User: The target is the putative Se/S carrier protein-like domain-containing protein from Clostridium.

Target sequence: MEVCDDKYIMVIASNSQATYLYNELMKKGINVEFISTPAKISSGCSKSIIFNSKDTKEIVLEVKNIKIKIDGIYNMVKNDKDYNYIKI

Starting nanobody: QVQLAESGGGLVQPGGSLRLSCSASGGWLFIESMGWYRQAPGKQRELVASIDLWEGGTTNYADSVKGRFTISRDNVEKRVYLEMNNLKPEDTAVYYCNAKLLYNEYWGQGTQVTVSS

Folding the sequences together gives this model.
């Protein structure tokens, strides 16, 4: 059974920038998950954040303000016990 | 991916009006701005009007269309409109909807606007 939730994953190009972004968001009280980028998206060693759609505007503005380079944003679509990723 | 679909183009006499519409699907929340560009045969594509979707709805217009064209948005229907009034033959072009995201940019397939007597 698929459950529709408003979750997205942002793939950040630099691991140090990903850590920096994560820390800045936590300082602002914006709770995100900090994970290694899923293999379904990339085989590299990059980092990603998972966030709720309600936080999209502030996260994107922070990325823009700090000039963090991202590789993409994906919609997370749940399939039973796993996720598929649809690039935006 | 974001998909853009234009409608509302056509043939109109000088002094007439048209309303272009662009629907956006697959990523509305991530679109920072949308706009309309146009390209006449043998010319480069040029910005006609743009609207910021994230930062207060600031609009920008080409000098050639100021006072005649109005860009607007509908966040519920996920659409952007271009109201074109007092159309002139020089407005004849293919009009393209454009959406700018932080890491990507998307274009519609275009809609023909022809202003002719």
């Amino acid at each position: 059974m698929e459950v529709c939730d408003d979750k997205y994953i942002m793939v950040i190009a630099s691991n140090s920038q990903a850590t920096y972004l994560y820390n800045e968001l936590m300082k602002k009280g914006i709770n995100v998950e900090f994970i290694s980028t899923p293999a379904k998206i990339s085989s590299g060693c990059s980092k990603s954040i998972i966030f709720n759609s309600k936080d999209t505007k502030e996260i994107v503005l922070e990325v823009k303000n700090i000039k963090i380079k991202i590789d993409g944003i994906y919609n997370m679509v749940k399939n039973d016990k796993d996720y598929n990723y649809i690039k935006i | 991916q974001v998909q853009l679909a234009e409608s509302g183009g056509g043939l109109v006499q000088p002094g007439g009006s048209l309303r272009l519409s662009c629907s956006a699907s697959g990523g509305w929340l991530f679109i920072e701005s949308m706009g309309w560009y146009r390209q006449a045969p043998g010319k480069q594509r040029e910005l006609v009007a743009s609207i910021d979707l994230w930062e207060g709805g600031t609009t920008n217009y080409a000098d050639s269309v100021k006072g005649r064209f109005t860009i607007s948005r509908d966040n519920v229907e996920k659409r952007v409109y271009l109201e074109m009034n007092n159309l002139k033959p020089e407005d004849t072009a293919v009009y393209y909807c454009n959406a700018k995201l932080l890491y990507n940019e998307y274009w519609g397939q275009g809609t023909q606007v022809t202003v002719s007597s």

Model: All structures and binding effects here are computed predictions, not experimental measurements.

User: Numbering each chain sequentially, take G to D at position 26 and Y to R at position 103 of the binder. G26 grazes the target's I88, while Y103 lies against I70, G72, I73, K87 and I88, hydrogen-bonding to the I73 and I88 backbones. Would this mature affinity?

Model: No, it erodes predicted affinity. D26 finds no steady partner, and R103 keeps only a hydrogen bond, now to the target's I68 backbone. Losing the ring from an isoleucine-rich surface probably hurts. The starting design remains the template, the best so far.

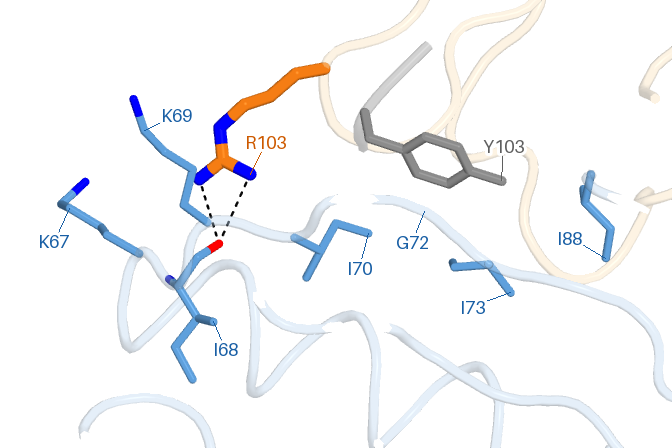
Y to R at position 103 near the target's I68, I70 and I73, with the old side chain gray, the new orange and the target blue. Throughout, dashed lines are the polar contacts of just the one model drawn; the description keeps to bonds found in a majority of the models.

User: Binder F30 nestles among the target's Y8, F51, T56, V60, I73 and I88. Does F to Q at position 30, with Y to R at position 103, outperform the template?

Model: No, it is predicted to underperform badly, with no reliable binding position. Both replacements put polar groups against largely hydrophobic surfaces, a likely cause.

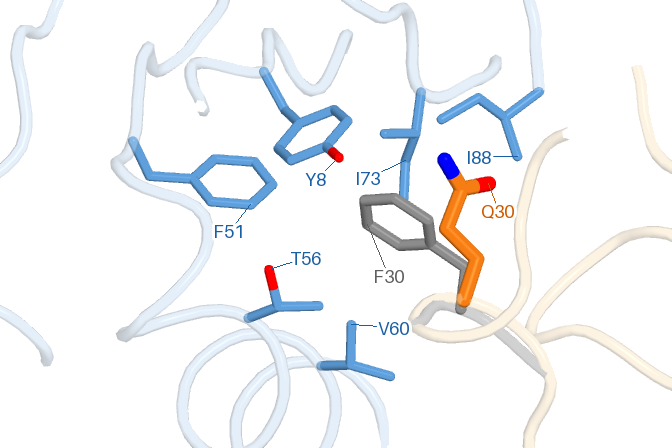
F to Q at position 30, overlaid on the template's pose by the target's Y8, F51 and I73.

User: What do F to K at position 30 and L to I at position 102 do to binding? L102 touches the target's V63 and I70.

Model: They sharply weaken predicted binding, leaving the pose uncertain. Burying a charge in F30's oily pocket seems costlier than exchanging leucine for its isomer, though neither is tested alone.

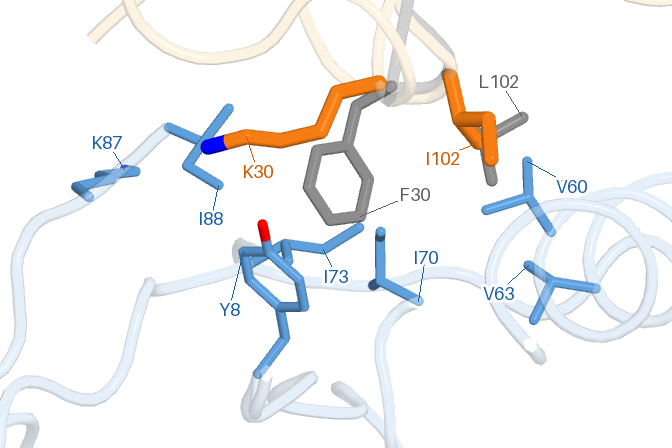
F to K at position 30 and L to I at position 102, overlaid on the template's pose near the target's V60, V63 and I73.

User: Would L to Y at position 102 and Y to M at position 106 improve affinity? Y106 only brushes the target's I88.

Model: No, predicted affinity stays flat, so the template stands. Y102 retains the target's V63 and I70, adding K64 and a hydrogen bond to the I68 backbone. M106 makes no lasting contact, and binder Y103 loses its bond to I73, perhaps offsetting the gains.

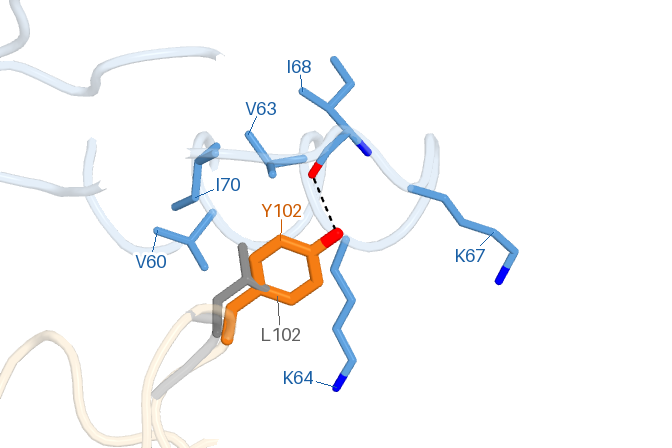
L to Y at position 102 beside the target's V63, K64, I68 and I70.

User: L29 rests on the target's T56. Does a mutant with L to I at position 29 and F to Y at position 30 beat the template?

Model: No, it falls far short in the predictions, and no trustworthy pose emerges. The pocket around binder position 30 may reject even an added hydroxyl, although I29 could contribute.

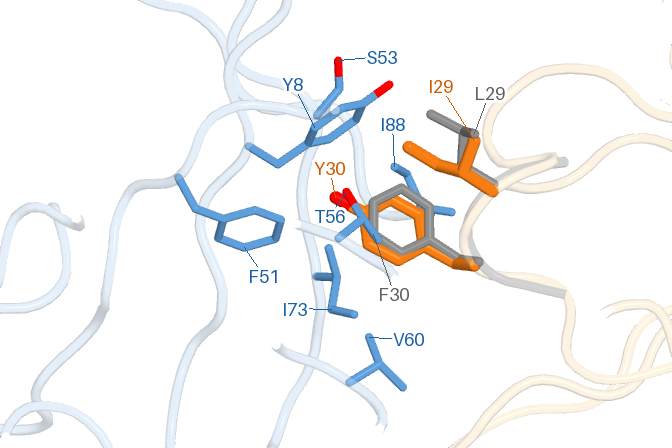
F to Y at position 30 and L to I at position 29 near the target's Y8, F51 and T56.

User: How do F to M at position 30 and Y to F at position 103 affect binding?

Model: They weaken it in the model. M30 stays in the pocket but misses the target's V60. F103 keeps I70, I73 and I88 but loses G72, K87 and both backbone hydrogen bonds. Preserving hydrophobicity seems insufficient here, and either loss could matter.

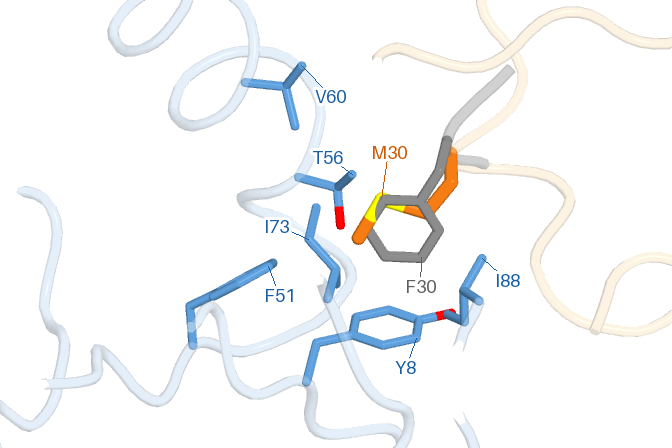
F to M at position 30 among the target's Y8, F51, V60 and I73.

User: W54 leans on the target's K57 and V60. Would L to D at position 29 with W to F at position 54 count as affinity-maturing?

Model: Yes, the pair matures predicted affinity, and this mutant becomes the template. D29 only skims the target's T56, while F54 sits on V60 and L61. The smaller ring may fit that helix better, and aspartate may suit a lysine-rich target, but their effects cannot be separated.

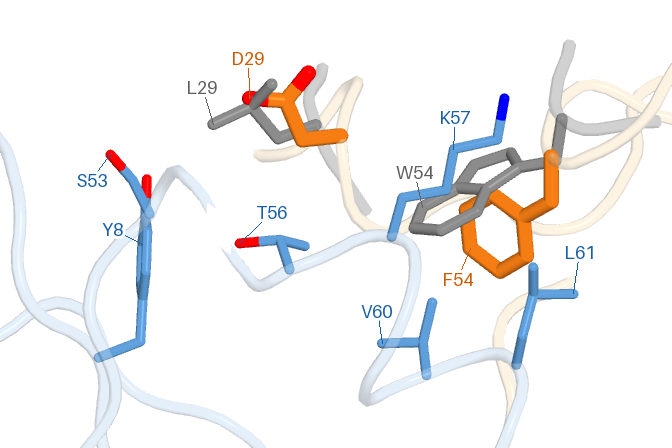
W to F at position 54 and L to D at position 29 near the target's T56, V60 and L61.

User: In this template, E32 forms a salt bridge with the target's K64, and Y103 touches I70, G72, I73 and I88. Do E to W at position 32 and Y to W at position 103 outperform it?

Model: No, mutant and template are predicted to perform alike, so neither replacement is kept. W103 reproduces tyrosine's contacts, including a hydrogen bond to the target's I88 backbone. W32 hardly reaches K64, suggesting that salt bridge is dispensable here.

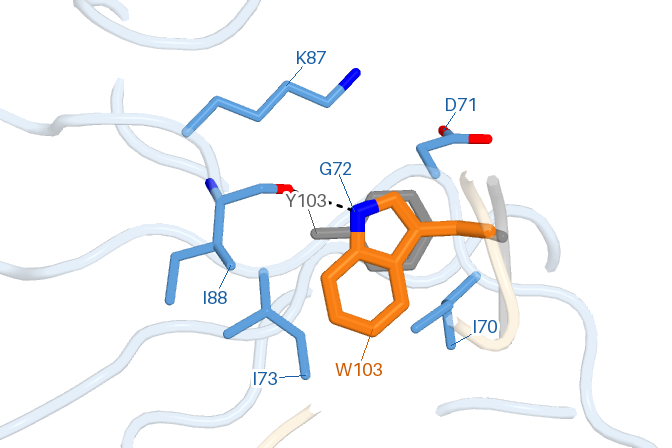
Y to W at position 103 against the target's I70, G72, I73 and I88.

User: L101 now just grazes the target's I88. What do L to F at position 101 and Y to F at position 103 do?

Model: They strengthen predicted binding, giving a new template. F101 covers the target's I73 and I88, while F103 moves to V63, K64 and K67. Binder D29 gains a hydrogen bond to the target's Y8, and binder L102 a backbone bond to K64, though binder Q1 loses its bond to K87. F103 appeared earlier in a weaker mutant, so it may work best when F101 fills the surface it vacates.

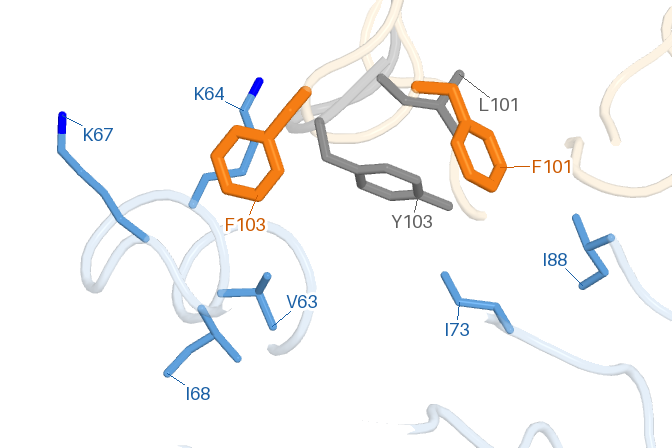
Y to F at position 103 and L to F at position 101 near the target's V63, K64, I73 and I88, with the old binder overlaid on the new pose.

User: Neither W28 nor D52 steadily touches the target. Would W to Y at position 28 and D to N at position 52 raise affinity?

Model: No, computed affinity holds level, and the template is unchanged. The new residues also lack steady contacts, which probably explains it.

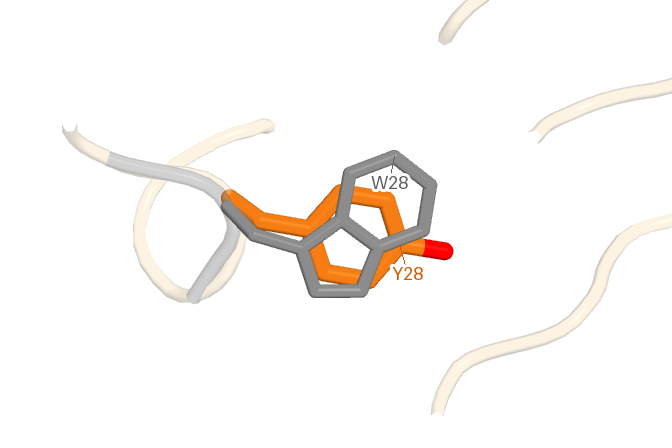
W to Y at position 28, with no target residue close enough to draw.

User: D29 now contacts the target's Y8 and T56, and F54 spans K57, V60 and L61. Do D to K at position 29 and F to Y at position 54 bind better than the template?

Model: No, predicted binding is much poorer. Y54 keeps those partners and adds a backbone hydrogen bond to the target's K57. K29 loses the Y8 bond, barely reaching S53 and T56, and binder F103 slips off V63 and K64. The charge reversal is the likelier culprit.

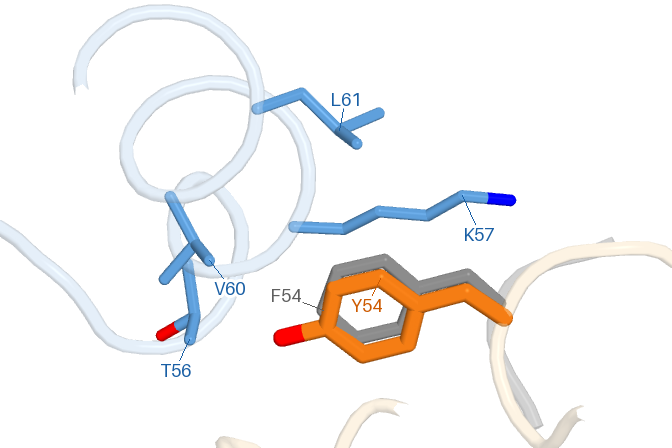
F to Y at position 54 beside the target's K57, V60 and L61.

User: E55 lightly touches the target's L61, and F103 lies on V63, K64 and K67. What happens with E to D at position 55 and F to A at position 103?

Model: Modelled binding weakens greatly. Neither new residue holds a contact, and binder L102 loses its bond to the target's K64. Alanine is presumably too small to cover the valine and the lysines' hydrocarbon stems.

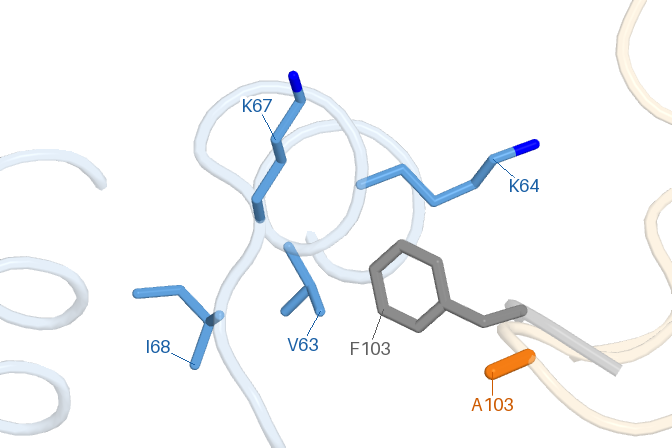
F to A at position 103 near the target's V63, K64 and K67.

User: F30 still occupies its pocket. Would F to W at position 30 and F to M at position 103 mature affinity?

Model: No, predicted affinity erodes steeply. W30 keeps every pocket contact and adds the target's M10, but M103 shifts to I70, and the bonds to Y8 and K64 disappear. The larger ring may displace neighboring binder D29, so touching more residues need not help.

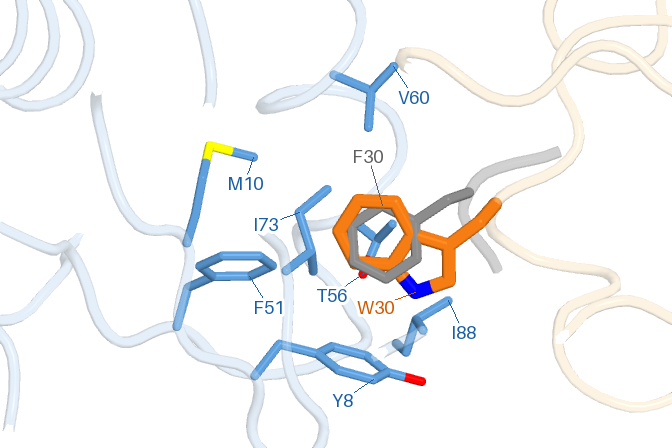
F to W at position 30 among the target's Y8, M10, F51 and I73.

User: Does F to Y at both positions 30 and 103 outperform the template?

Model: No, it underperforms heavily in the model, without a dependable pose. Earlier templates accommodate Y103, whereas both Y30 mutants lose a reliable pose, pointing to the hydroxyl at position 30.

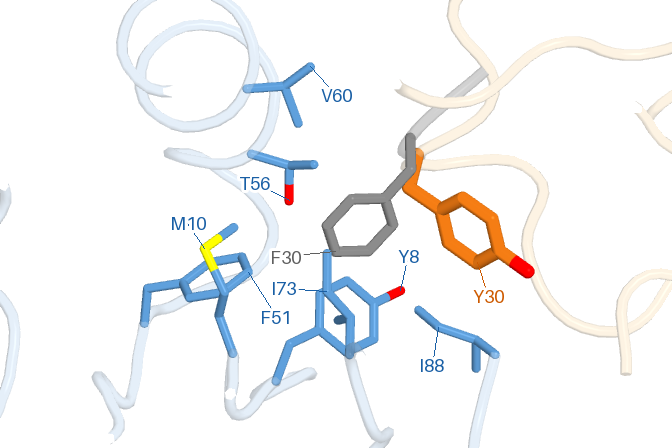
F to Y at position 30 amid the target's Y8, F51, V60 and I73.

User: What does F to V at both positions 54 and 103 do to binding?

Model: It is predicted to weaken it greatly. V54 reaches only the target's L61, and V103 only I70. The Y8 hydrogen bond and both polar links to K64 vanish. Valine probably lacks the reach of either ring.

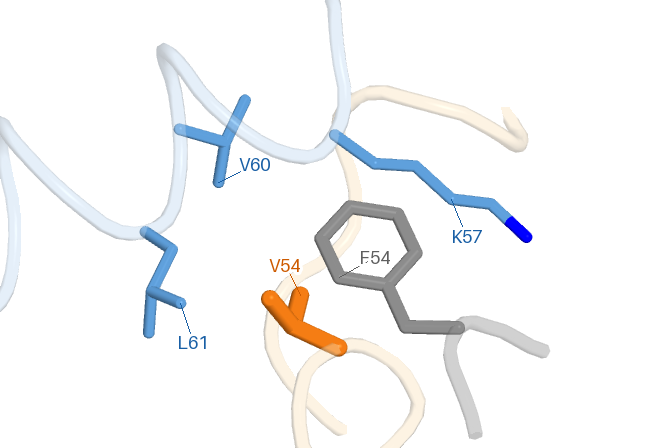
F to V at position 54 by the target's K57, V60 and L61.

User: F101 covers the target's I73 and I88. Would F to L at position 101 and F to R at position 103 be affinity-maturing?

Model: No, expected affinity drops sharply. L101 scarcely touches the target's I88. R103 moves to I70 and hydrogen-bonds to its backbone, while binder L102 loses its K64 bond. Nearby target lysines may repel arginine, and leucine apparently covers too little.

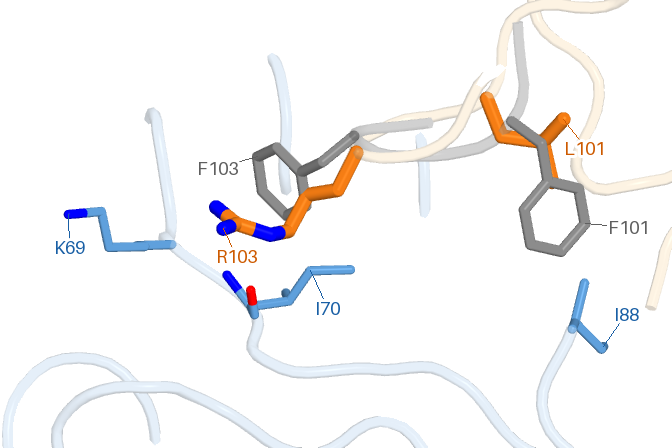
F to R at position 103 and F to L at position 101 near the target's K69, I70 and I88, with the old binder overlaid on the new pose.

User: Which design is best overall, and what does this target want?

Model: The best carries L to D at position 29, W to F at position 54, L to F at position 101 and Y to F at position 103. It is predicted to bind far better than the start, with moderate confidence in its interface.

Final sequence: QVQLAESGGGLVQPGGSLRLSCSASGGWDFIESMGWYRQAPGKQRELVASIDLFEGGTTNYADSVKGRFTISRDNVEKRVYLEMNNLKPEDTAVYYCNAKFLFNEYWGQGTQVTVSS

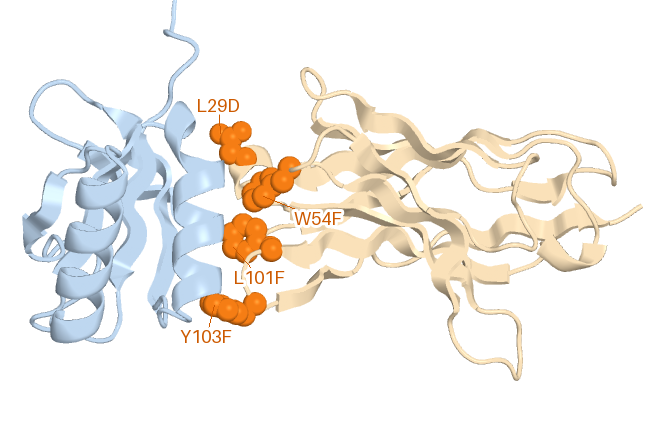
The final complex, with the target pale blue, the binder pale orange and the replaced side chains as orange spheres.

The predictions favor aromatic rings on the target's hydrophobic patches. Binder F30 fills the pocket of Y8, F51, T56, V60, I73 and I88, and every mutant replacing it fares worse. Phenylalanine also suits binder position 54 against the target's K57, V60 and L61, position 101 against I73 and I88, and position 103 against V63, K64 and K67. At the rim, binder D29 bonds to the target's Y8 and the L102 backbone to K64, while the salt bridge from binder E32 looks less important.

Because replacements come in pairs, individual roles remain inferences. The predictions argue against polar or bulkier residues at binder position 30, positive charge at 29, 30 or 103, and small side chains at 54 or 103.